# Substitutions in an antibody Fv directed at a MarR family regulator

The surface covered by the binder was mostly helical, with exposed methionine, valine and leucine side chains lying among small hydroxyl residues and charged groups, most of them basic. It belongs to a MarR family winged helix-turn-helix transcriptional regulator from Eubacteriales.

Target sequence: MYNLTHTQFVILAVIEELTEQKICVTQKKISDFSMIDVMTISSTVRLLEKKELICRLPSKTDTRANSLSNTKVGKETLSKAVKTVDKIDAEFFFENKQKNTDFQKDLLRLIRKNKEI

Starting Fv: VH: DVQLQESGPSLVKPSQTLSLTCSVTGDSITYDFWSWIRKFPGNRLEYMGYVGEDGEARYNPSLKSRISITRDTSKNQYYLDLNSVTTEDTATYYCANDDFAYWGQGTLVTVSA VL: DIVLTQSPATLSVTPGNSVSLSCRASQSVDELLHWYQQKSHESPRLLIKYTDILESGIPSRFRGRGRGTRFRLSINSVETEDFGMYFCQQLGIFPVTFGGGTKLEIK

The two are predicted to dock like this:
Amino acid sequence: MYNLTHTQFVILAVIEELTEQKICVTQKKISDFSMIDVMTISSTVRLLEKKELICRLPSKTDTRANSLSNTKVGKETLSKAVKTVDKIDAEFFFENKQKNTDFQKDLLRLIRKNKEI
Amino acid sequence: DVQLQESGPSLVKPSQTLSLTCSVTGDSITYDFWSWIRKFPGNRLEYMGYVGEDGEARYNPSLKSRISITRDTSKNQYYLDLNSVTTEDTATYYCANDDFAYWGQGTLVTVSA
Amino acid sequence: DIVLTQSPATLSVTPGNSVSLSCRASQSVDELLHWYQQKSHESPRLLIKYTDILESGIPSRFRGRGRGTRFRLSINSVETEDFGMYFCQQLGIFPVTFGGGTKLEIK
């Protein structure tokens, strides 16, 4: 809807959630939290970084294992996408009730925590 | 620049284990994911699997329990073991980095009696 | 597994003409699709990443487009160095899969 794929949306949301929890945001942790394969996370993170929706936190000595963060634009894009997801919930419910229910629970948890910022 | 180089035997007998090494320079294999891919006669490419951070690996289900991908970060090398090979495993084997921008030059492994 | 179907299998072209190669995915892979060139006795060479991002050092006559299940690689004004095999690769859903390839040959 806002030029975000499902996986891109989930990654931005998980980064925001883990950041709010004060957890160091690594690709492994995003994978564990989202249940998306870590290779898919890695590929999507590289694209989001190129689009300047996320960045790596600075390190004096270090590596690509450093923490990930949503940029200001990334946070704004996520906020707009959250509102759009509410409008399409009916399509998820109608087509795949069990899958939509699990997705809705995960999404609502992430959205609720994101909105309580 | 990142460089990857495959090494290992070019001939393996059926039922044996195919063992290859990928030596990496210009980057540390401690981070990201490091892959093995093979190309069969007839130009069909098959992704075999990767080893990632903390040495965790994931494999193409088509290879089931025959495959093992491991690493040695002190040597900056990662390895492919493919068990119980048959002539259908004859292929050119490549190692590649996680975004597939860098590939080794490939090594042809023939499985023949 | 995601099946990538490339068409045509072989494409004969006179240098200077433009071509377009097709890659179709059996289900959506979003934008997570790469294009490669492979010449005889060489490793695959990454041309286009994430559908439409030109890899560093690749001539601008190469262009990618698509999303979801339908992708195309265009080569404007084919040069003699462009002949060889072209593969698409999806990274959206594990395991990573490749298309069967399109052979670009001189006519």
């Amino acid at each position: 809807m806002y030029n975000l794929t499902h996986t891109q949306f989930v990654i931005l949301a998980v980064i925001e959630e883990l950041t709010e929890q004060k957890i160091c945001v690594t690709q492994k942790k995003i994978s564990d939290f989202s249940m998306i394969d870590v290779m898919t996370i890695s590929s999507t993170v590289r694209l989001l970084e190129k689009k300047e929706l996320i960045c790596r936190l600075p390190s004096k000595t270090d590596t690509r294992a450093n923490s990930l963060s949503n940029t200001k634009v990334g946070k704004e894009t996520l906020s707009k996408a959250v509102k759009t997801v509410d409008k399409i919930d009916a399509e998820f419910f109608f087509e795949n009730k069990q899958k939509n229910t699990d997705f809705q629970k995960d999404l609502l948890r992430l959205i609720r925590k994101n909105k309580e910022i | 620049d990142v460089q990857l180089q495959e090494s290992g035997p070019s001939l393996v007998k059926p039922s044996q284990t195919l063992s290859l090494t990928c030596s990496v320079t210009g980057d540390s294999i401690t981070y990201d994911f490091w892959s093995w891919i093979r190309k069969f006669p007839g130009n069909r490419l098959e992704y075999m699997g990767y080893v990632g951070e903390d040495g965790e690996a994931r494999y193409n289900p088509s290879l089931k329990s025959r495959i093992s991908i491991t690493r040695d970060t002190s040597k900056n090398q990662y390895y492919l073991d493919l068990n119980s090979v048959t002539t259908e495993d004859t292929a050119t084997y490549y190692c590649a980095n996680d975004d597939f921008a860098y590939w080794g030059q490939g090594t042809l492994v023939t499985v023949s009696a | 597994d995601i099946v990538l179907t490339q068409s045509p299998a072989t494409l004969s072209v006179t240098p200077g003409n433009s071509v377009s190669l097709s890659c179709r995915a059996s289900q959506s892979v979003d934008e997570l699709l790469h294009w490669y060139q492979q010449k005889s006795h060489e490793s695959p060479r990454l041309l286009i990443k994430y559908t439409d991002i030109l890899e560093s050092g690749i001539p601008s006559r190469f262009r990618g487009r698509g999303r979801g299940t339908r992708f195309r690689l265009s080569i404007n004004s084919v040069e003699t160095e462009d002949f060889g095999m072209y593969f698409c690769q999806q990274l959206g859903i594990f395991p990573v899969t490749f298309g069967g390839g399109t052979k670009l040959e001189i006519k």

All structures, and all gains or losses of binding, were computed rather than measured. Binder residues carry the prefix H: (heavy chain) or L: (light chain) and are numbered sequentially along each chain; unprefixed residues are the target's. Each mutant was compared with the parent sequence, the best design up to that point, and substitutions were carried forward only where stated.

## Mutant 1

The H:aspartate 32 to glycine variant was predicted to bind about as well as the parent sequence. This CDR-H1 residue lost its salt bridge with Arg64, and the backbone hydrogen bond from L:Gly92 to Thr40 disappeared, while H:Tyr50 gained packing against Asp37. The bridge may have been dispensable because H:Asp27 also paired with Arg64.

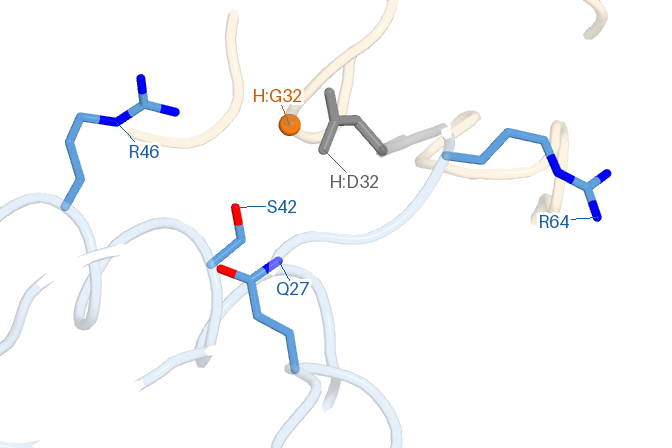
H:aspartate 32 to glycine, with the old residue in gray, the new in orange, and target Gln27, Ser42, Arg46 and Arg64 in blue. The close-ups each come from a single predicted structure, whose polar contacts are dashed; the description keeps to bonds found in a majority of the models.

## Mutant 2

Once L:tyrosine 50 was changed to glutamine, the binder was expected to grip about as tightly as before. The CDR-L2 ring had rested against Ser43, Arg46 and Leu47, whereas glutamine only grazed Ser43, Thr44 and Leu47. Salt bridges from H:Asp99 to Arg46 and L:Glu31 to Lys51 were also lost, so the contacts did not explain the neutral result.

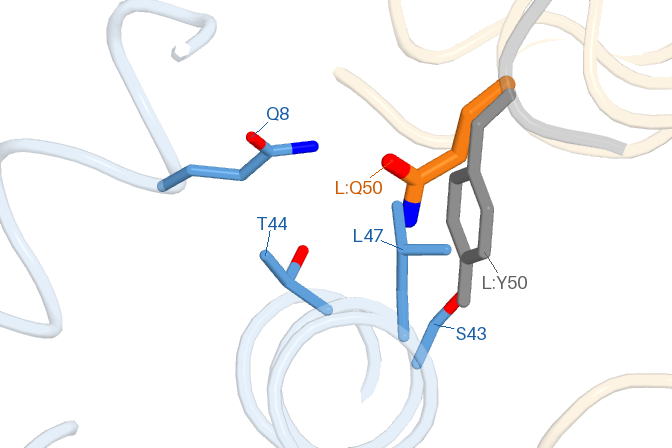
L:tyrosine 50 to glutamine near Ser43, Thr44 and Leu47, with the parent overlaid on the new pose.

## Mutant 3

Together, H:tyrosine 50 to leucine and L:leucine 91 to asparagine were expected to weaken the complex greatly. In the parent, H:Tyr50 of CDR-H2 hydrogen-bonded to Asp37 and lay against Val38 and Met39, while L:Leu91 of CDR-L3 brushed Thr40 and Ser43. The mutant could not be placed reliably on the target. Loss of the aromatic ring was a plausible cause, but neither substitution was tested alone.

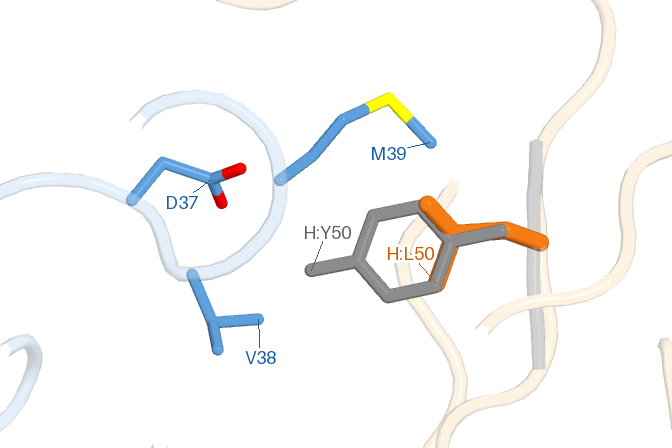
H:tyrosine 50 to leucine near Asp37, Val38 and Met39, with the mutant overlaid on the parent's pose.

## Mutant 4

Predicted affinity after H:tyrosine 31 to methionine and L:isoleucine 53 to glutamine was essentially unaltered. The CDR-H1 tyrosine had covered Thr63 and Ala65, and methionine scarcely reached Ala65. In CDR-L2, glutamine lay against Lys50 as isoleucine had. Neither original side chain therefore appeared essential.

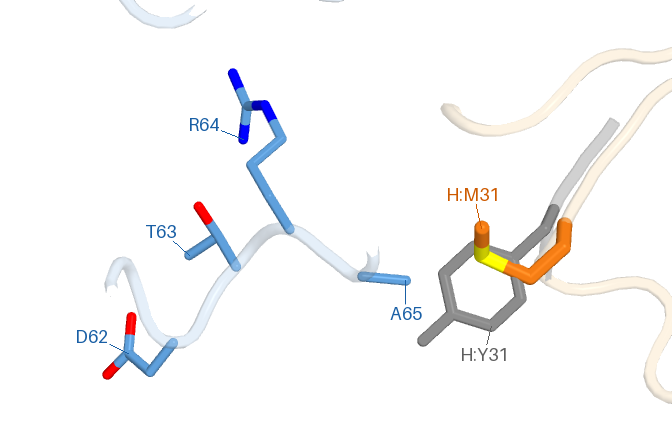
H:tyrosine 31 to methionine beside Asp62, Thr63, Arg64 and Ala65.

## Mutant 5

With L:leucine 91 to valine and L:isoleucine 93 to glutamine, the binder was predicted to grip the target better, and both entered the parent sequence. Where leucine had made only glancing contact, L:Val91 packed against Ser43 and formed a backbone hydrogen bond to it. Residue L:93 remained at the margin of Thr40, and H:Tyr50 lost its hydrogen bond to Asp37. The shorter valine may have let CDR-L3 settle closer to the helix, although a contribution from glutamine could not be excluded.

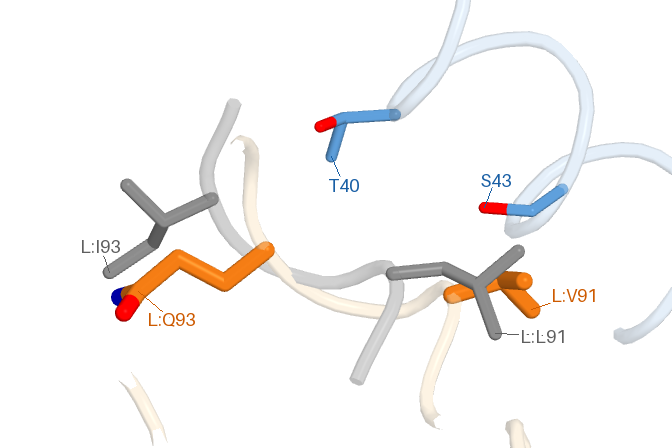
L:leucine 91 to valine and L:isoleucine 93 to glutamine beside Thr40 and Ser43.

## Mutant 6

Combining H:tyrosine 31 to tryptophan with H:tyrosine 50 to asparagine seemed to hurt modelled binding. Tryptophan extended a contact with Arg64 to include Thr63 and Ala65. Asparagine, however, gave up the tyrosine's hydrogen bond to the Val38 backbone and its packing against Val38 and Met39, and the H:Asp27 bridge to Arg64 was lost. Broader loop contact apparently did not compensate for uncovering the hydrophobic patch.

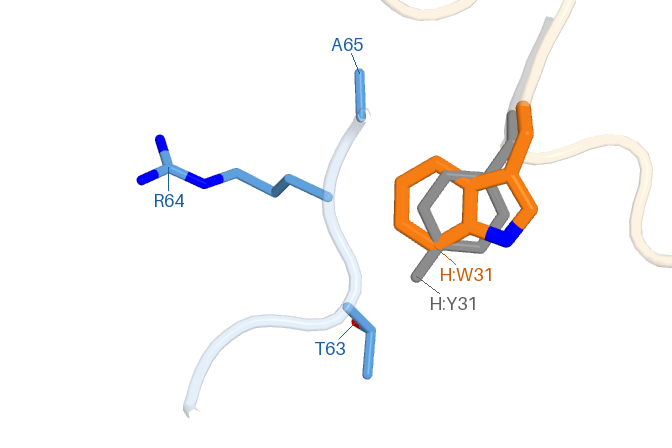
H:tyrosine 31 to tryptophan near Thr63, Arg64 and Ala65, with the parent overlaid on the new pose.

## Mutant 7

The L:phenylalanine 94 to lysine variant was predicted to bind far worse. The CDR-L3 ring had contacted both Asp37 and Met39. Lysine kept only the Asp37 contact and formed no salt bridge despite its complementary charge. This single substitution suggested that nonpolar cover for Met39 mattered more here than a positive charge near Asp37.

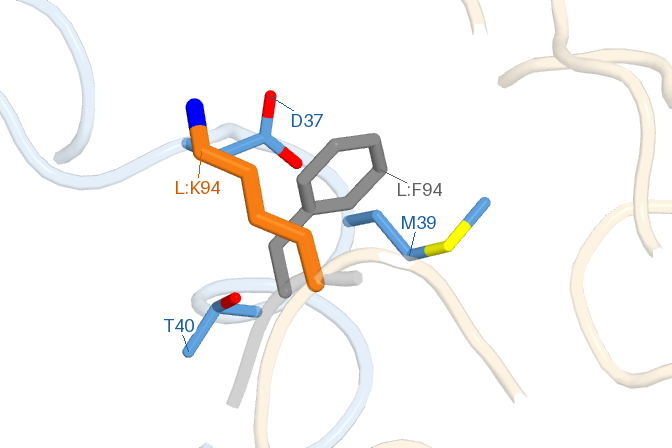
L:phenylalanine 94 to lysine beside Asp37, Met39 and Thr40.

## Mutant 8

Once H:serine 28 to isoleucine and L:glutamate 31 to asparagine were introduced, a far looser grip was expected. Serine had only skimmed Arg64, but the CDR-L1 glutamate had lain against Leu47 and, in this parent, paired with Lys50. Neither replacement held a steady contact, and H:Asp27 lost its bridge to Arg64. The shorter, neutral asparagine was the likelier cause, though it was not isolated.

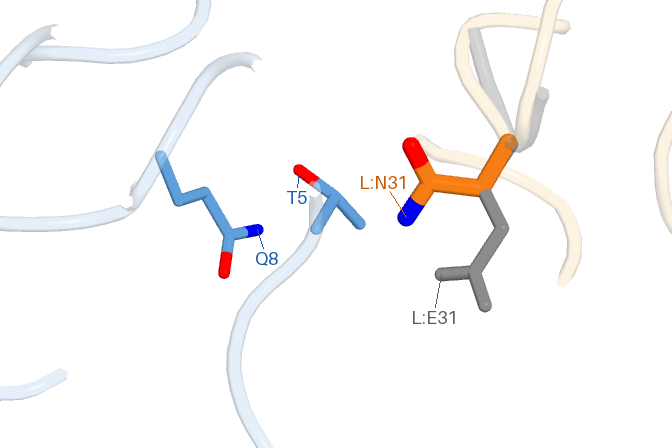
L:glutamate 31 to asparagine with Thr5 and Gln8, the parent being overlaid on the new pose.

## Mutant 9

L:aspartate 30 to tyrosine with L:tyrosine 50 to arginine was expected to weaken the complex severely. The CDR-L1 aspartate had touched Thr5 and Leu47, hydrogen-bonded to Gln8 and paired with Lys51. L:Tyr50 had contacted Ser43 and Arg46 and made a backbone hydrogen bond to Lys50. The binder shifted, leaving L:Tyr30 against His6 and L:Arg50 against Leu47. Removing an acid and adding a base probably suited this basic surface poorly.

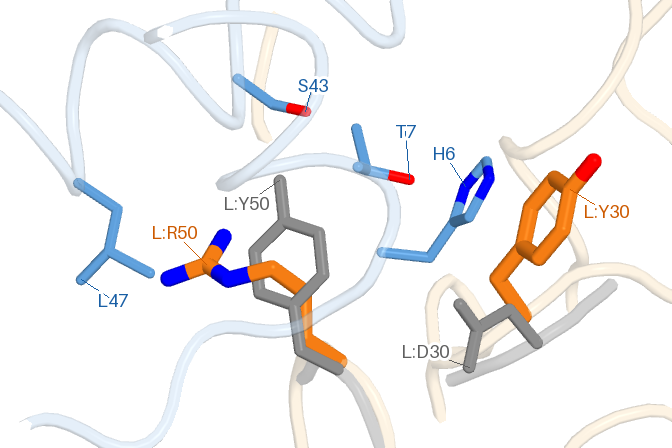
L:aspartate 30 to tyrosine and L:tyrosine 50 to arginine near His6, Thr7, Ser43 and Leu47, with the parent overlaid on the new pose.

## Mutant 10

Computed affinity after H:aspartate 99 to tyrosine and L:aspartate 52 to tryptophan was compromised. The CDR-H3 tyrosine leaned on Arg46 as aspartate had, whereas the CDR-L2 tryptophan forfeited a salt bridge with Lys50 and found no lasting partner. Both substitutions removed an acid beside a basic target residue, so either could have contributed.

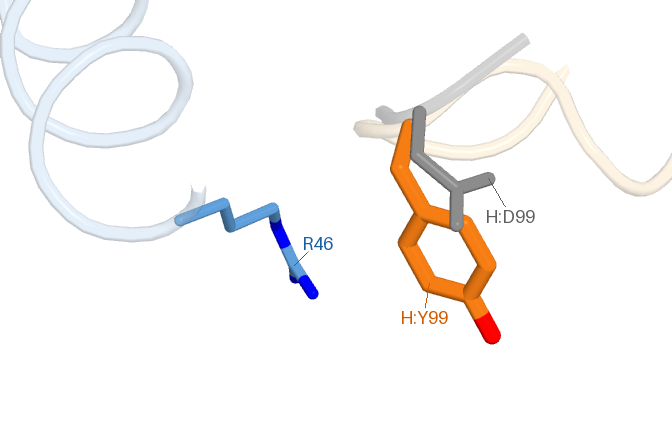
H:aspartate 99 to tyrosine beside Arg46.

## Mutant 11

With L:valine 91 to threonine, the modelled binder gripped the target less well. Threonine hydrogen-bonded to Ser43 and, through the backbone, to Thr40, but valine's packing against Ser43 was lost, as was the H:Asp27 bridge to Arg64. The new bonds may not have repaid the cost of removing water from a hydroxyl group.

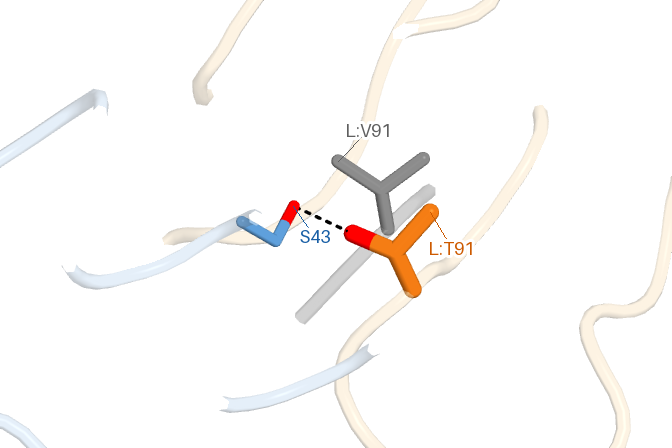
L:valine 91 to threonine beside Ser43.

## Mutant 12

L:valine 91 to isoleucine appeared to impair predicted binding. Isoleucine kept both the packing and the backbone hydrogen bond with Ser43, so the contacts offered no explanation. Taken with leucine and threonine, the result suggested a site suited to a nonpolar side chain of valine's size.

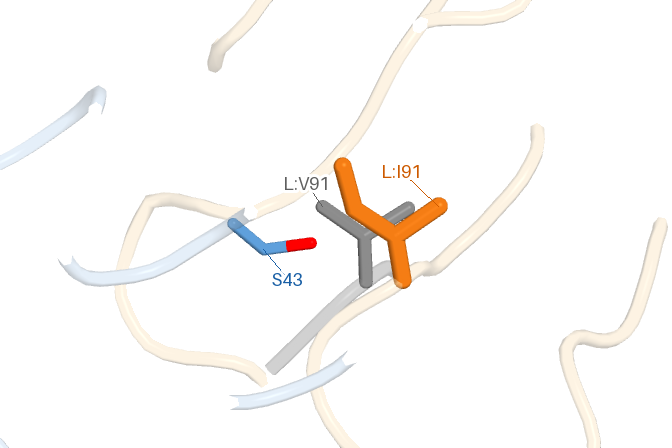
L:valine 91 to isoleucine beside Ser43.

## Mutant 13

The H:aspartate 98 to glutamate variant was predicted to bind better and became the parent sequence. The CDR-H3 aspartate had formed a salt bridge with Arg46. Glutamate instead hydrogen-bonded to Gln27 and Ser42 and packed against Ser42, while H:Asp99 lost its packing against Arg46. The extra methylene presumably brought the carboxylate within reach of these new partners.

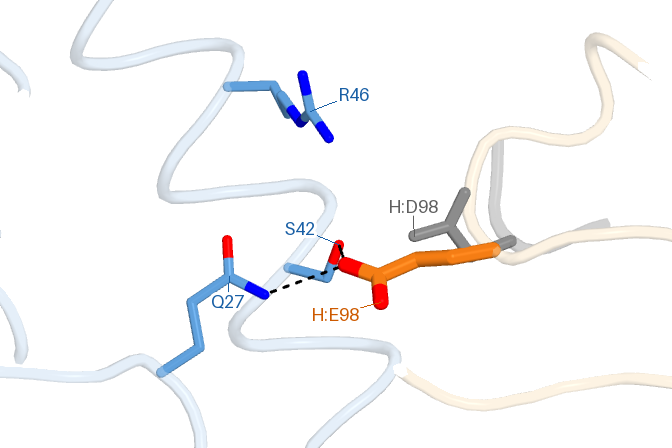
H:aspartate 98 to glutamate beside Gln27, Ser42 and Arg46.

## Mutant 14

Once H:phenylalanine 100 to leucine and L:aspartate 30 to threonine were made, the binder was expected to hold the target more loosely. The CDR-H3 phenylalanine had rested on Met39, which leucine hardly reached. Threonine lost the hydrogen bond to Gln8 and the bridge to Lys51, and merely brushed Thr5 and Leu47. A salt bridge gained between H:Asp99 and Arg46 apparently did not offset these losses.

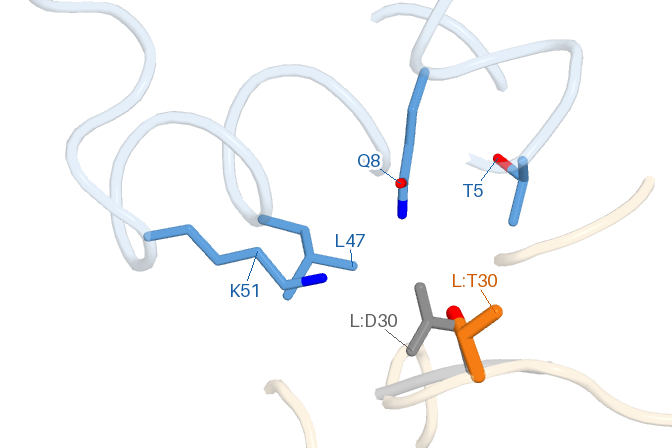
L:aspartate 30 to threonine beside Thr5, Gln8, Leu47 and Lys51.

## Mutant 15

H:arginine 58 to lysine with H:aspartate 99 to glutamate was expected to strengthen the complex, and both were carried forward. In CDR-H2, lysine preserved arginine's packing and salt bridge with Asp37. Glutamate lay against Arg46 and formed a salt bridge with it, where aspartate had made little contact. Its longer reach was a plausible explanation, but the two substitutions were not separated.

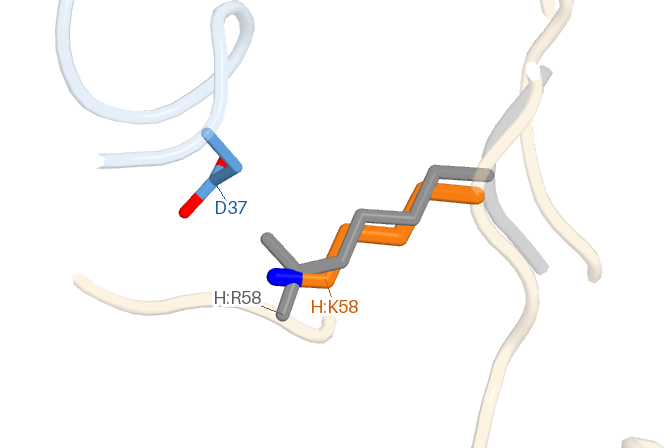
H:arginine 58 to lysine beside Asp37.

## Mutant 16

Predicted affinity after L:aspartate 30 to phenylalanine and L:leucine 32 to threonine was reduced. Phenylalanine rested on Thr5 but abandoned the aspartate's contacts with Gln8, Leu47 and Lys51. Threonine kept leucine's contact with Leu47 but not with Ser43. CDR-L1 probably suffered from losing charge pairing, packing or both.

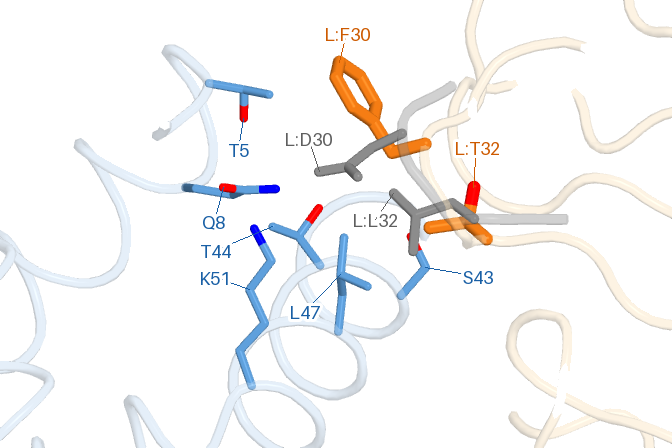
L:aspartate 30 to phenylalanine and L:leucine 32 to threonine near Thr5, Gln8, Ser43, Leu47 and Lys51.

## The resulting design and what the predictions favored

Mutant 15 was the best design overall, with a confidently modelled interface and far better predicted binding than the starting Fv. It had acquired H:Lys58, H:Glu98, H:Glu99, L:Val91 and L:Gln93.

Final Fv: VH: DVQLQESGPSLVKPSQTLSLTCSVTGDSITYDFWSWIRKFPGNRLEYMGYVGEDGEAKYNPSLKSRISITRDTSKNQYYLDLNSVTTEDTATYYCANEEFAYWGQGTLVTVSA VL: DIVLTQSPATLSVTPGNSVSLSCRASQSVDELLHWYQQKSHESPRLLIKYTDILESGIPSRFRGRGRGTRFRLSINSVETEDFGMYFCQQVGQFPVTFGGGTKLEIK

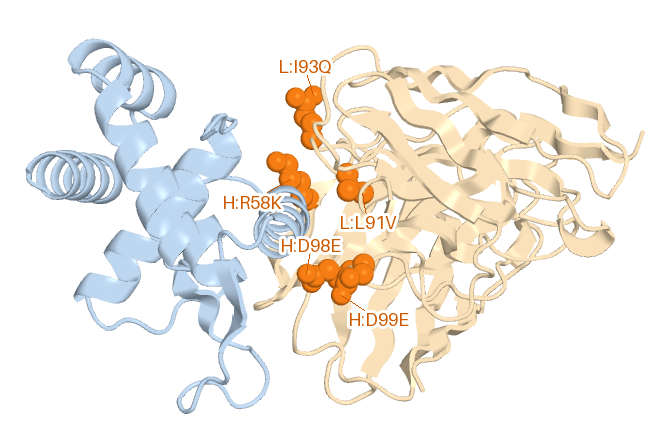
The final complex, with the target in pale blue, the binder in pale orange and side chains that differ from the start as orange spheres.

The predictions favored aromatic cover for the Val38 and Met39 patch, supplied by H:Phe33, H:Tyr50 and L:Phe94, with the most direct evidence at L:94. Against Ser43, valine at L:91 was preferred to both a larger and a more polar side chain.

Around this core, they favored complementary charges with sufficient reach. Glutamates at H:98 and H:99 both paired with Arg46 in the final model, and H:Glu98 also bonded to Gln27 and Ser42. L:Asp30 engaged Gln8 and Lys51, L:Glu31 and L:Asp52 paired with Lys50, and a base at H:58 met Asp37.

H:31, H:32, L:50 and L:53 each tolerated an uncharged replacement in the starting design. The changes to avoid, though several were tested only in pairs, were removing the rings around Met39, exchanging the light-chain acids for neutral or bulky residues, and adding positive charge opposite the basic helix.